# A helical minibinder against a Bacillales head decoration protein

The target, a head decoration protein from Bacillales: MNLVSNVSEFKYDSLIANVSFPIQTAAIALASGNGLLVRGSVLGKTADNSIILVGGETTATAEFILAEDVDTGDTAGSTVNAIVYVSGAFNRNALVFDGTATANDCEEDLKKFGIYLKAVL

The starting design, an 80-residue minibinder: GFSVEEIKKIGLGMMVYVIENSDSVEFNKDMKNFITNILQKAIDSFSDEDDRLKLLDFKLHVETKFMKKIVELEEILKHQ

Backbone model:
Amino acid sequence: MNLVSNVSEFKYDSLIANVSFPIQTAAIALASGNGLLVRGSVLGKTADNSIILVGGETTATAEFILAEDVDTGDTAGSTVNAIVYVSGAFNRNALVFDGTATANDCEEDLKKFGIYLKAVL
Amino acid sequence: GFSVEEIKKIGLGMMVYVIENSDSVEFNKDMKNFITNILQKAIDSFSDEDDRLKLLDFKLHVETKFMKKIVELEEILKHQ
């Protein structure tokens, strides 16, 4: 069983914050060569329209939440397909960033795309 | 009625069977829609918000697994 071996691999991890706000998914192309990115990673576009994890030395404007872990590999210069959330309400405490970035840094950019950050009680 | 965990086991079994036994893009698309619709009806049948949230999370994971399979299949076809 290469994809999933049992239902325990689908334990609720509190990333999805609200059932009432519509959540939409999409397939996008991430920049290769950034290793493993994990579910809940905040992704954004660079000036060259590459999509990378937000918060590192390269400026990227937050736009997506990664829906599933993806290995982008070790070799830059290509892309890797990934599944992302493009709308919804998400737990700000479950988000993952590069460097020292925080949910506060990304909240306004994400809101422009219909991604809202909540504190899950 | 079925519990959240029983529904997740049923949904997982259906998803794994389809993903492991078909490389048809159209069949995987059809089964994604079929299975996620069943899961949505299950979500709609629960009144407890925590149960609804757990099932929604599971439904989205199922959708994601199918989308990943479909993208991989489409990439293979593109390079044939």

The site combines target strands, which carry Thr25 to Ala27, Asn81, Ile83 and Tyr85, with loops that include Val7, Phe10, Tyr12, Asp13, Ile16, Val19, Ile23 and Glu68. The binder's helix 3 lies across both, while helix 1 meets the target's N-terminal segment.

Every structure and every effect on binding described here is a computational prediction, not a measurement. Each design mutates the template, meaning the best binder so far, and is compared with it.

## Along helix 3

L60E replaces a binder leucine that rests against the target's Ile16, Ile23 and Tyr85. What the mutation is predicted to do to binding is weaken it greatly. Glu60 still reaches both isoleucines but loses Tyr85. The likely cost is a carboxylate drawn out of water into a hydrophobic patch that offers no compensating charge.

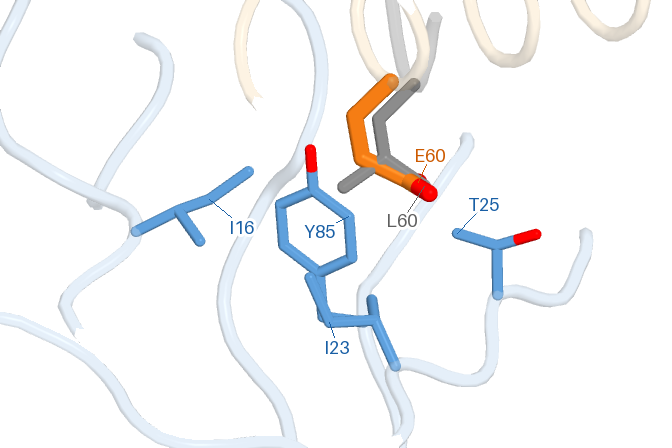
L60E beside target Ile16, Ile23, Thr25 and Tyr85, with the old side chain gray, the new one orange and target residues blue. Dashes in these pictures mark polar contacts in a single prediction; some don't hold up in repeat predictions, and the text doesn't count them.

E63P changes a helix 3 glutamate that only grazes target Thr25. Due to this mutation, the modelled interaction is severely undermined. The variant cannot be placed on the target with confidence, so its contacts are unknown. Proline lacks the amide hydrogen that a helix needs, and it probably distorts the binder's main contact surface.

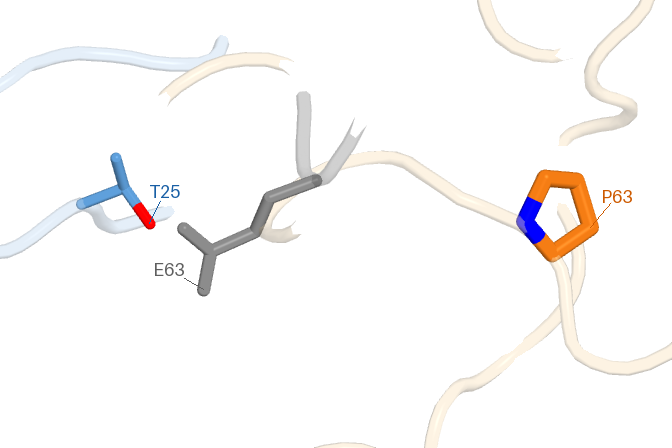
E63P near target Thr25, with the variant laid onto the template's pose.

E49V alters a glutamate early in helix 3 that brushes target Val19. Set against the template, the variant's predicted binding is inferior. Val49 finds no lasting partner. So faint a lost contact explains little, though valine may suit the start of a helix less well than glutamate does.

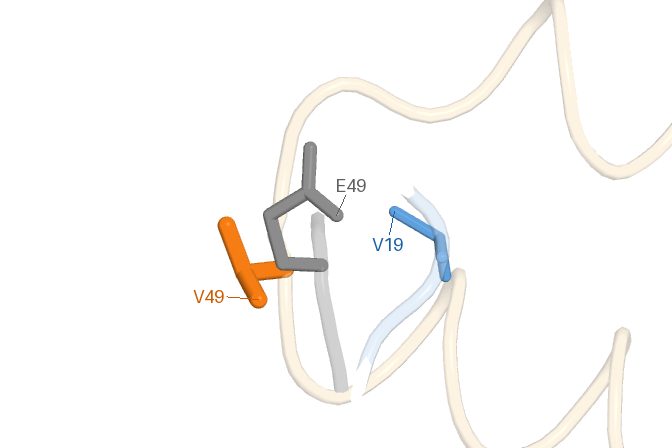
E49V near target Val19.

## The target's Phe10 loop and Asn81–Tyr85 strand

K8V replaces a helix 1 lysine that lies against target Val7 and hydrogen-bonds to the backbone of target Phe10. With K8V in place, the binder is predicted to outbind the template, and this design becomes the new template. Val8 gives up both interactions and packs against Phe10 instead.

Other contacts shift too. Binder Leu12 gains target Ser8, and binder Asp57 gains target Phe10 and a hydrogen bond to the backbone of target Asp13. Binder His61 and Lys65 lose target Arg39 and Phe10, respectively. A compact nonpolar group plausibly suits the aromatic ring better than a flexible, charged one, although the wider rearrangement may contribute.

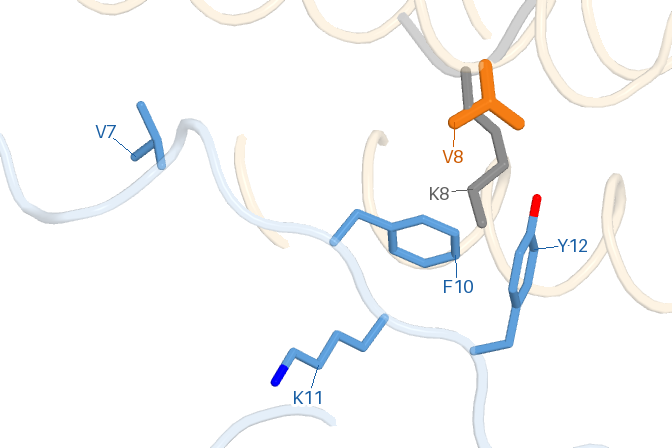
K8V among target Val7, Phe10, Lys11 and Tyr12.

V71E changes a helix 3 valine that sits against target Asn81. As a result, predicted affinity falls steeply. Glu71 keeps that contact and even adds a hydrogen bond to Asn81. The bond probably cannot repay the cost of partly shielding a charge from water where a small nonpolar group fitted.

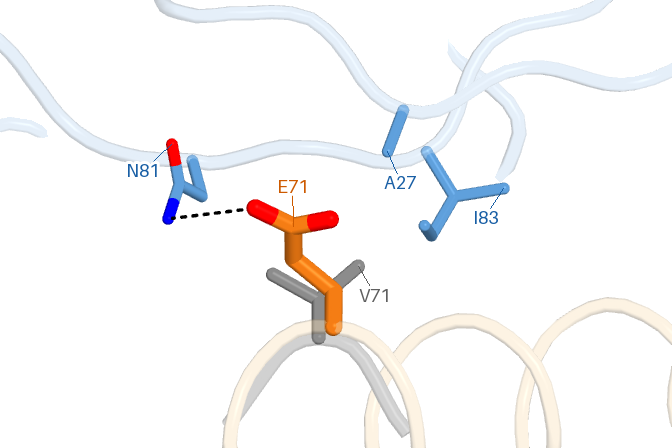
V71E beside target Ala27, Asn81 and Ile83.

T64H replaces a helix 3 threonine nestled against target Glu68 and Ile83. The computed result is weaker binding. His64 keeps both partners, adds target Ala67 and Tyr85, and hydrogen-bonds to the tyrosine. Meanwhile binder Arg52, Leu56 and Leu60 lose target Val19, Ile16 and Tyr85, respectively. The larger ring seems to prop the helix away, gaining locally at the expense of packing farther along.

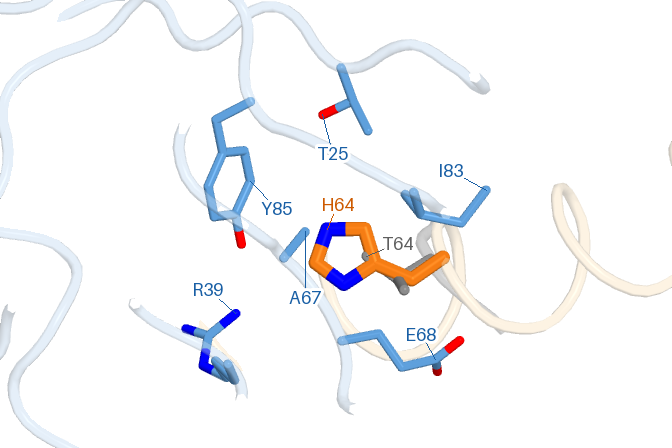
T64H among target Thr25, Arg39, Ala67, Glu68, Ile83 and Tyr85.

## The binder's margins and the target's Asp13 loop

E5Q+E72D changes glutamates in helices 1 and 3, neither of which has a stable partner on the target. What the pair does to predicted binding is strengthen it, and both mutations pass into the template. Gln5 and Asp72 also stay clear of the target, but binder Lys68 now meets target Ile83. Removing one negative charge and shortening another side chain may act indirectly. The contacts leave the gain largely unexplained, and neither mutation can be credited alone.

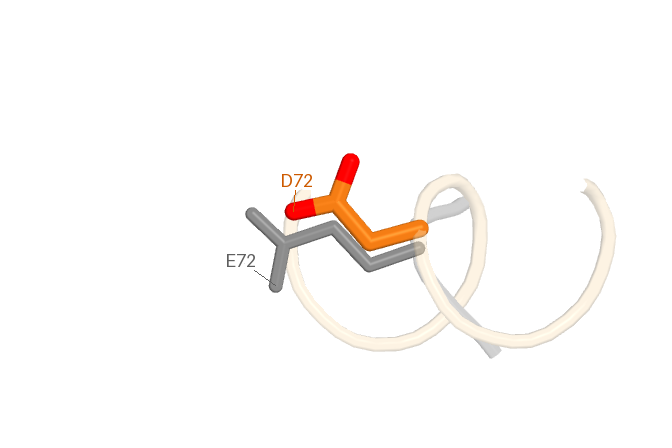
E72D, with no target residue close enough to be drawn.

V18T puts a hydroxyl on a helix 1 residue that has no regular contact with the target. The modelled interaction is essentially undisturbed, and the template keeps its valine. Thr18 is similar in shape and likewise stays out of the interface, which probably accounts for the tolerance.

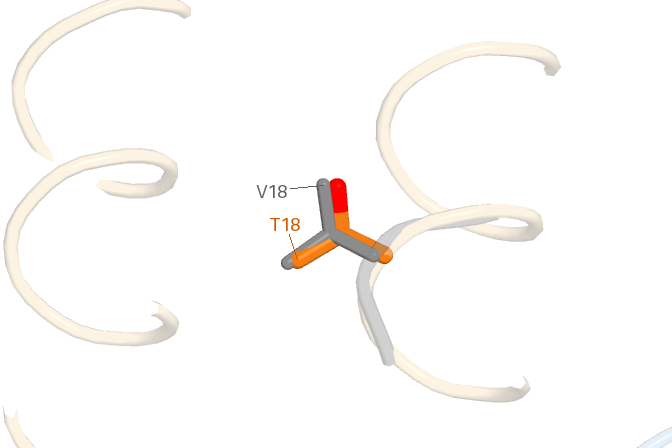
V18T, with no target residue within drawing range.

D57Q replaces a helix 3 aspartate that touches target Phe10 and forms a salt bridge with target Arg39. The aspartate also hydrogen-bonds to the backbone of target Asp13, close to that residue's own negative charge. Compared with the template, the variant's predicted binding is superior, so D57Q is carried forward. Gln57 keeps the backbone bond and trades Phe10 for target Tyr12 and Ile16. The salt bridge is gone, but relief from charge repulsion, together with the new packing, apparently outweighs it.

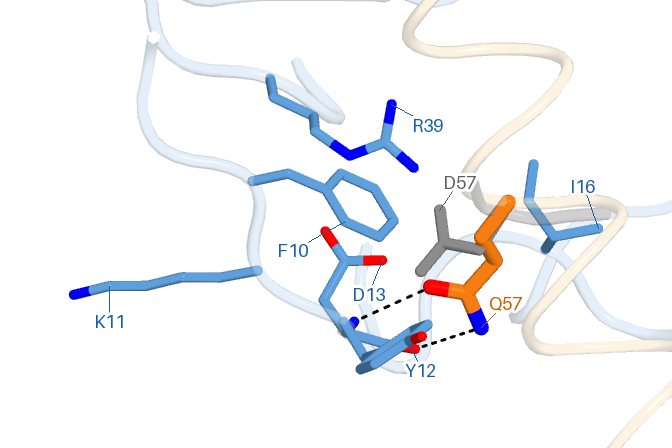
D57Q among target Phe10, Lys11, Tyr12, Asp13, Ile16 and Arg39.

## Around the target's Phe10 and Ile16

L12M+E63S changes a helix 1 leucine that skims target Ser8 and Phe10, and the helix 3 glutamate, which by now leans on target Thr25 and hydrogen-bonds to it. With both in place, the binder is predicted to match the template, and neither is kept. Met12 and binder Gln57 settle against Phe10 as binder Val8 leaves it, while Ser63 only brushes Thr25. Unless the effects cancel, the bond to Thr25 is dispensable. This supports the idea that proline's problem at position 63 lies in the backbone.

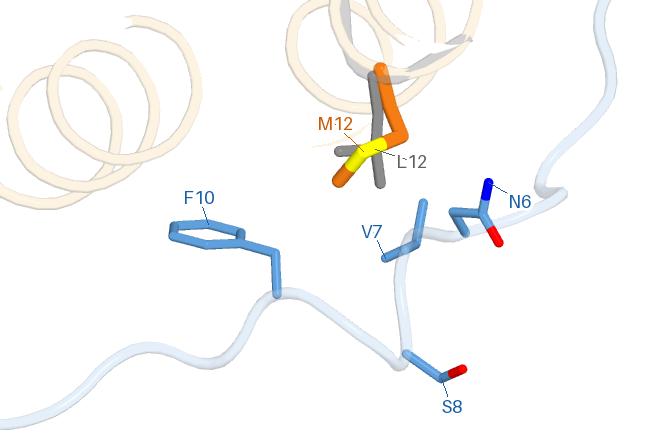
L12M beside target Asn6, Val7, Ser8 and Phe10.

L12Q makes the same lightly engaged leucine polar. Predicted affinity holds, and the template stands. Gln12 skims the target from Val7 to Phe10, and binder Glu75 gains a hydrogen bond to target Asn81. Position 12 is probably exposed enough to accept either chemistry.

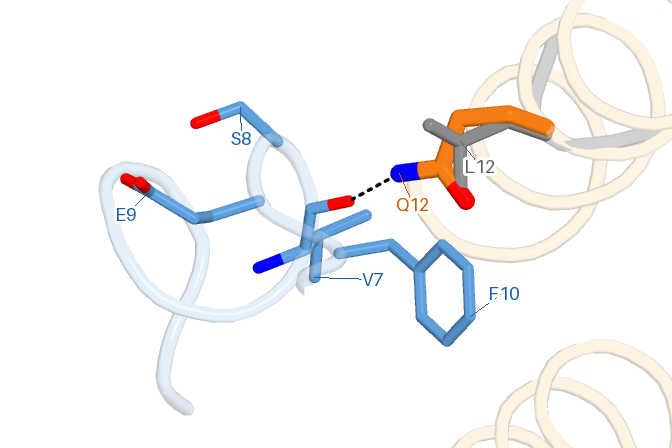
L12Q beside target Val7, Ser8, Glu9 and Phe10.

L53I+T64S alters a helix 3 leucine lying on target Ile16, Asn18 and Val19, along with the threonine against target Glu68 and Ile83. The computation gives essentially unaltered binding, and the pair is set aside. Both new residues keep their predecessors' partners. Binder Leu56 gains target Ile16 as binder Leu60 loses it, and binder Gln57 adds target Phe10 and a hydrogen bond to the backbone of target Lys11. These conservative changes seem to preserve the fit, consistent with position 64 needing a small side chain.

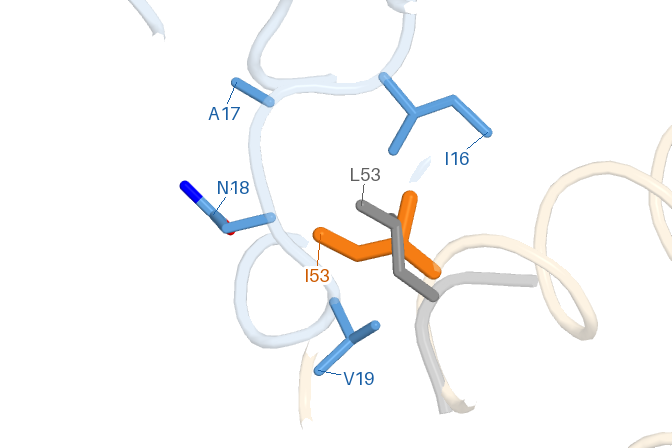
L53I beside target Ile16, Ala17, Asn18 and Val19.

L12Q+K32M again replaces the leucine near target Ser8 and Phe10, together with a helix 2 lysine that has no steady partner. What this does to predicted binding is leave it much as it is, so the template is unchanged. Gln12 grazes target Glu9 and Phe10, and Met32 stays off the target. Since L12Q alone is neutral, K32M appears to add little.

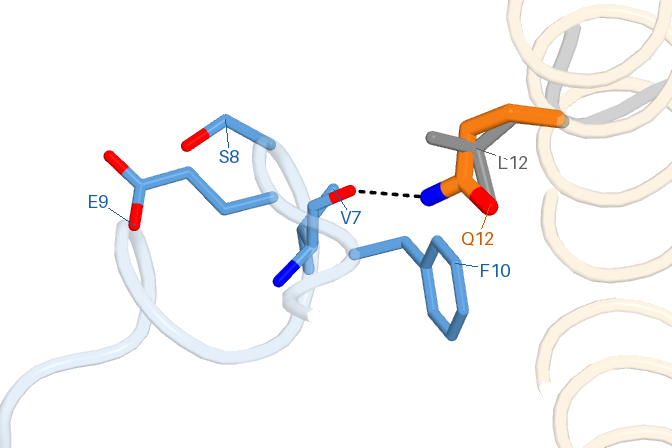
L12Q, from the L12Q+K32M design, near target Val7, Ser8, Glu9 and Phe10.

V16L enlarges a helix 1 valine in faint contact with target Val7 and Ser8. The modelled interaction is neither reinforced nor undermined, and valine stays. Leu16 brushes target Glu9 instead, apparently exchanging one marginal contact for another.

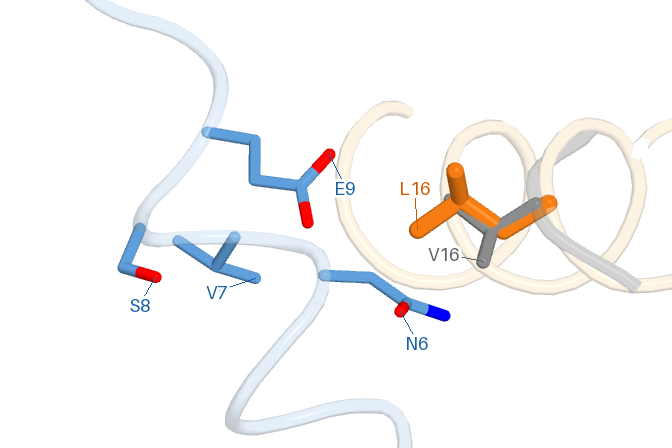
V16L near target Asn6, Val7, Ser8 and Glu9.

L12F+Q57I replaces the leucine skimming target Ser8 and Phe10, and the glutamine that lies on target Tyr12 and Ile16 and bonds to the Asp13 backbone. Set against the template, the variant is indistinguishable in predicted binding and is not adopted. Phe12 rests on target Glu9 and Phe10. Ile57 loses the hydrogen bond but contacts target Phe10, Tyr12 and Ile16. Packing may substitute for the bond, which suggests that shedding the negative charge matters more at position 57 than having an amide.

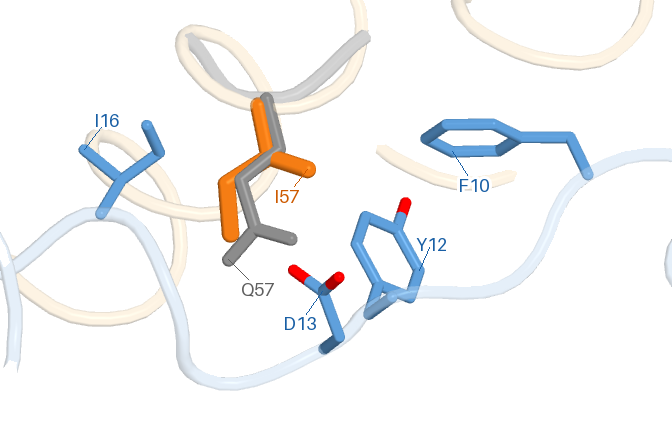
Q57I among target Phe10, Tyr12, Asp13 and Ile16.

## Helix 1 and the target's N-terminal segment

E20Q neutralizes a helix 1 glutamate with no persistent target contact. With it in place, the binder is expected to perform like the template, which retains Glu20. Gln20 just reaches target Met1, probably too lightly to matter.

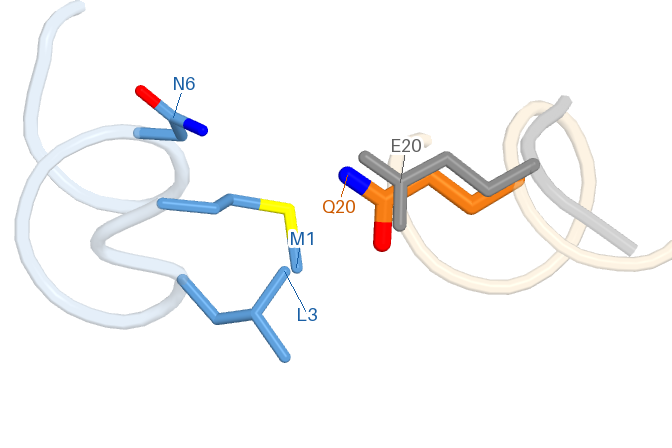
E20Q near target Met1, Leu3 and Asn6.

L12F, this time alone, puts a ring in place of the leucine beside target Ser8 and Phe10. Computed affinity stays level, and leucine remains. Phe12 lies along the target from Val7 to Phe10, yet the broader contact brings no evident gain, perhaps because this stretch of loop offers no enclosed pocket. The result also implies that Q57I is roughly neutral in the earlier pair.

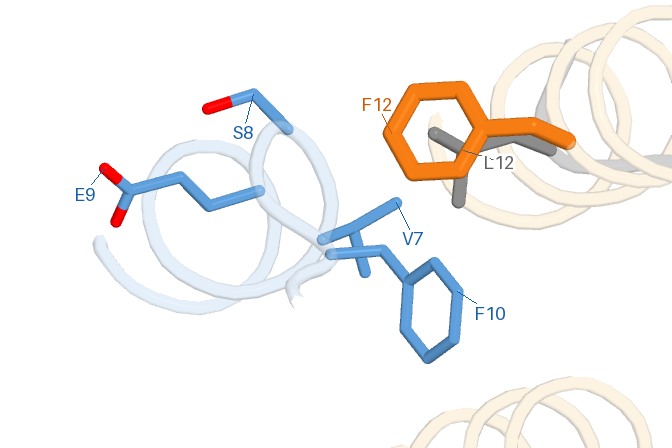
L12F beside target Val7, Ser8, Glu9 and Phe10.

K9W changes a helix 1 lysine that has no stable target contact in the current template. The prediction is unaltered binding, and the mutation is dropped. Trp9 finds no partner either, so its large ring presumably has nothing to bury against.

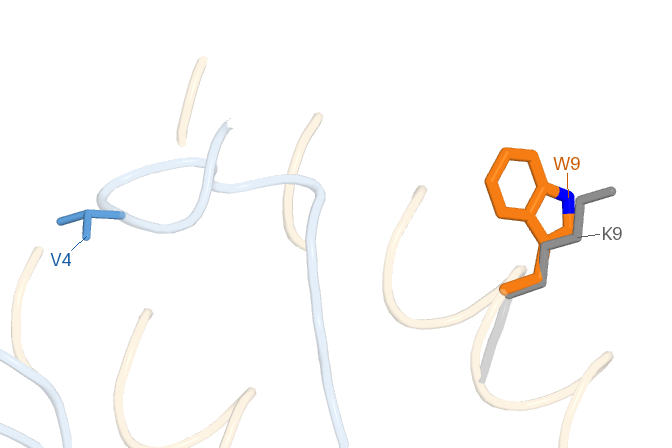
K9W near target Val4.

G13P replaces a helix 1 glycine that makes no sustained contact with the target. The mutation leaves predicted binding about where it is and is not retained. Pro13 also stays out of the interface. Any distortion it causes may matter little because helix 1 supplies much less of the contact surface than helix 3.

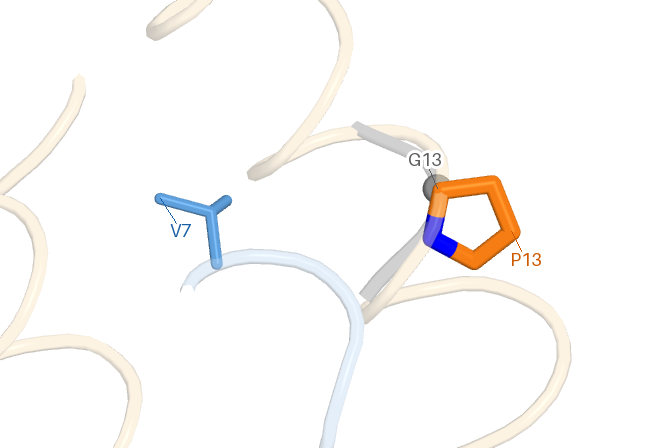
G13P near target Val7.

## The assembled interface

The best design is E5Q+K8V+D57Q+E72D. Its predicted binding is far stronger than that of the starting design, and its interface is modelled with confidence.

Its sequence is: GFSVQEIVKIGLGMMVYVIENSDSVEFNKDMKNFITNILQKAIDSFSDEDDRLKLLQFKLHVETKFMKKIVDLEEILKHQ

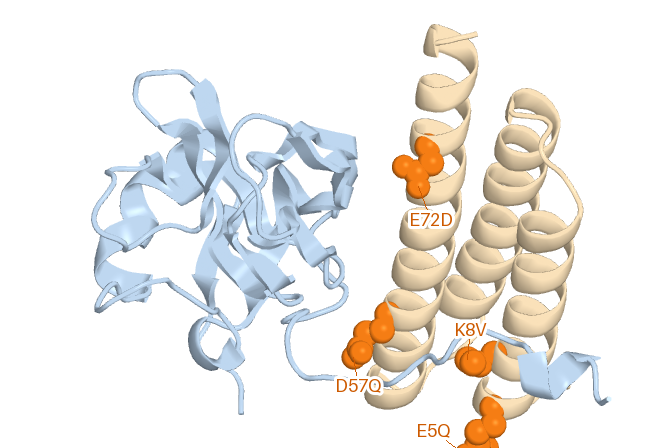
The whole final complex, with the target pale blue, the binder pale orange and the side chains that differ from the start as orange spheres.

The predictions favor an unbroken helix 3 that presents a mostly nonpolar face to the target. Binder Leu60 belongs against target Ile16, Ile23 and Tyr85, and binder Val71 against target Ala27 and Asn81. Position 64, over target Glu68 and Ile83, does best with a small residue such as threonine or serine. Position 53 accepts leucine or isoleucine against the target's Ile16–Val19 loop. Position 57 favors an uncharged side chain, glutamine or isoleucine, beside target Tyr12, Asp13 and Ile16.

From helix 1, a compact hydrophobe at position 8 is favored against target Phe10, which binder Phe58 and His61 also contact. Those two residues are untested, as are binder Met67 against target Thr25, Ala26 and Ile83, and the salt bridge from binder Lys65 to target Glu68. Gln5 and Asp72 are supported only as a pair, while binder positions 9, 12, 13, 16, 18, 20 and 32 tolerate the changes tried.

The predictions disfavor acidic residues at binder positions 57, 60 and 71, a bulky ring at 64, proline at 63 and, for less clear reasons, valine at 49. An added hydrogen bond is not expected to help when it buries a charge or displaces the packing of helix 3.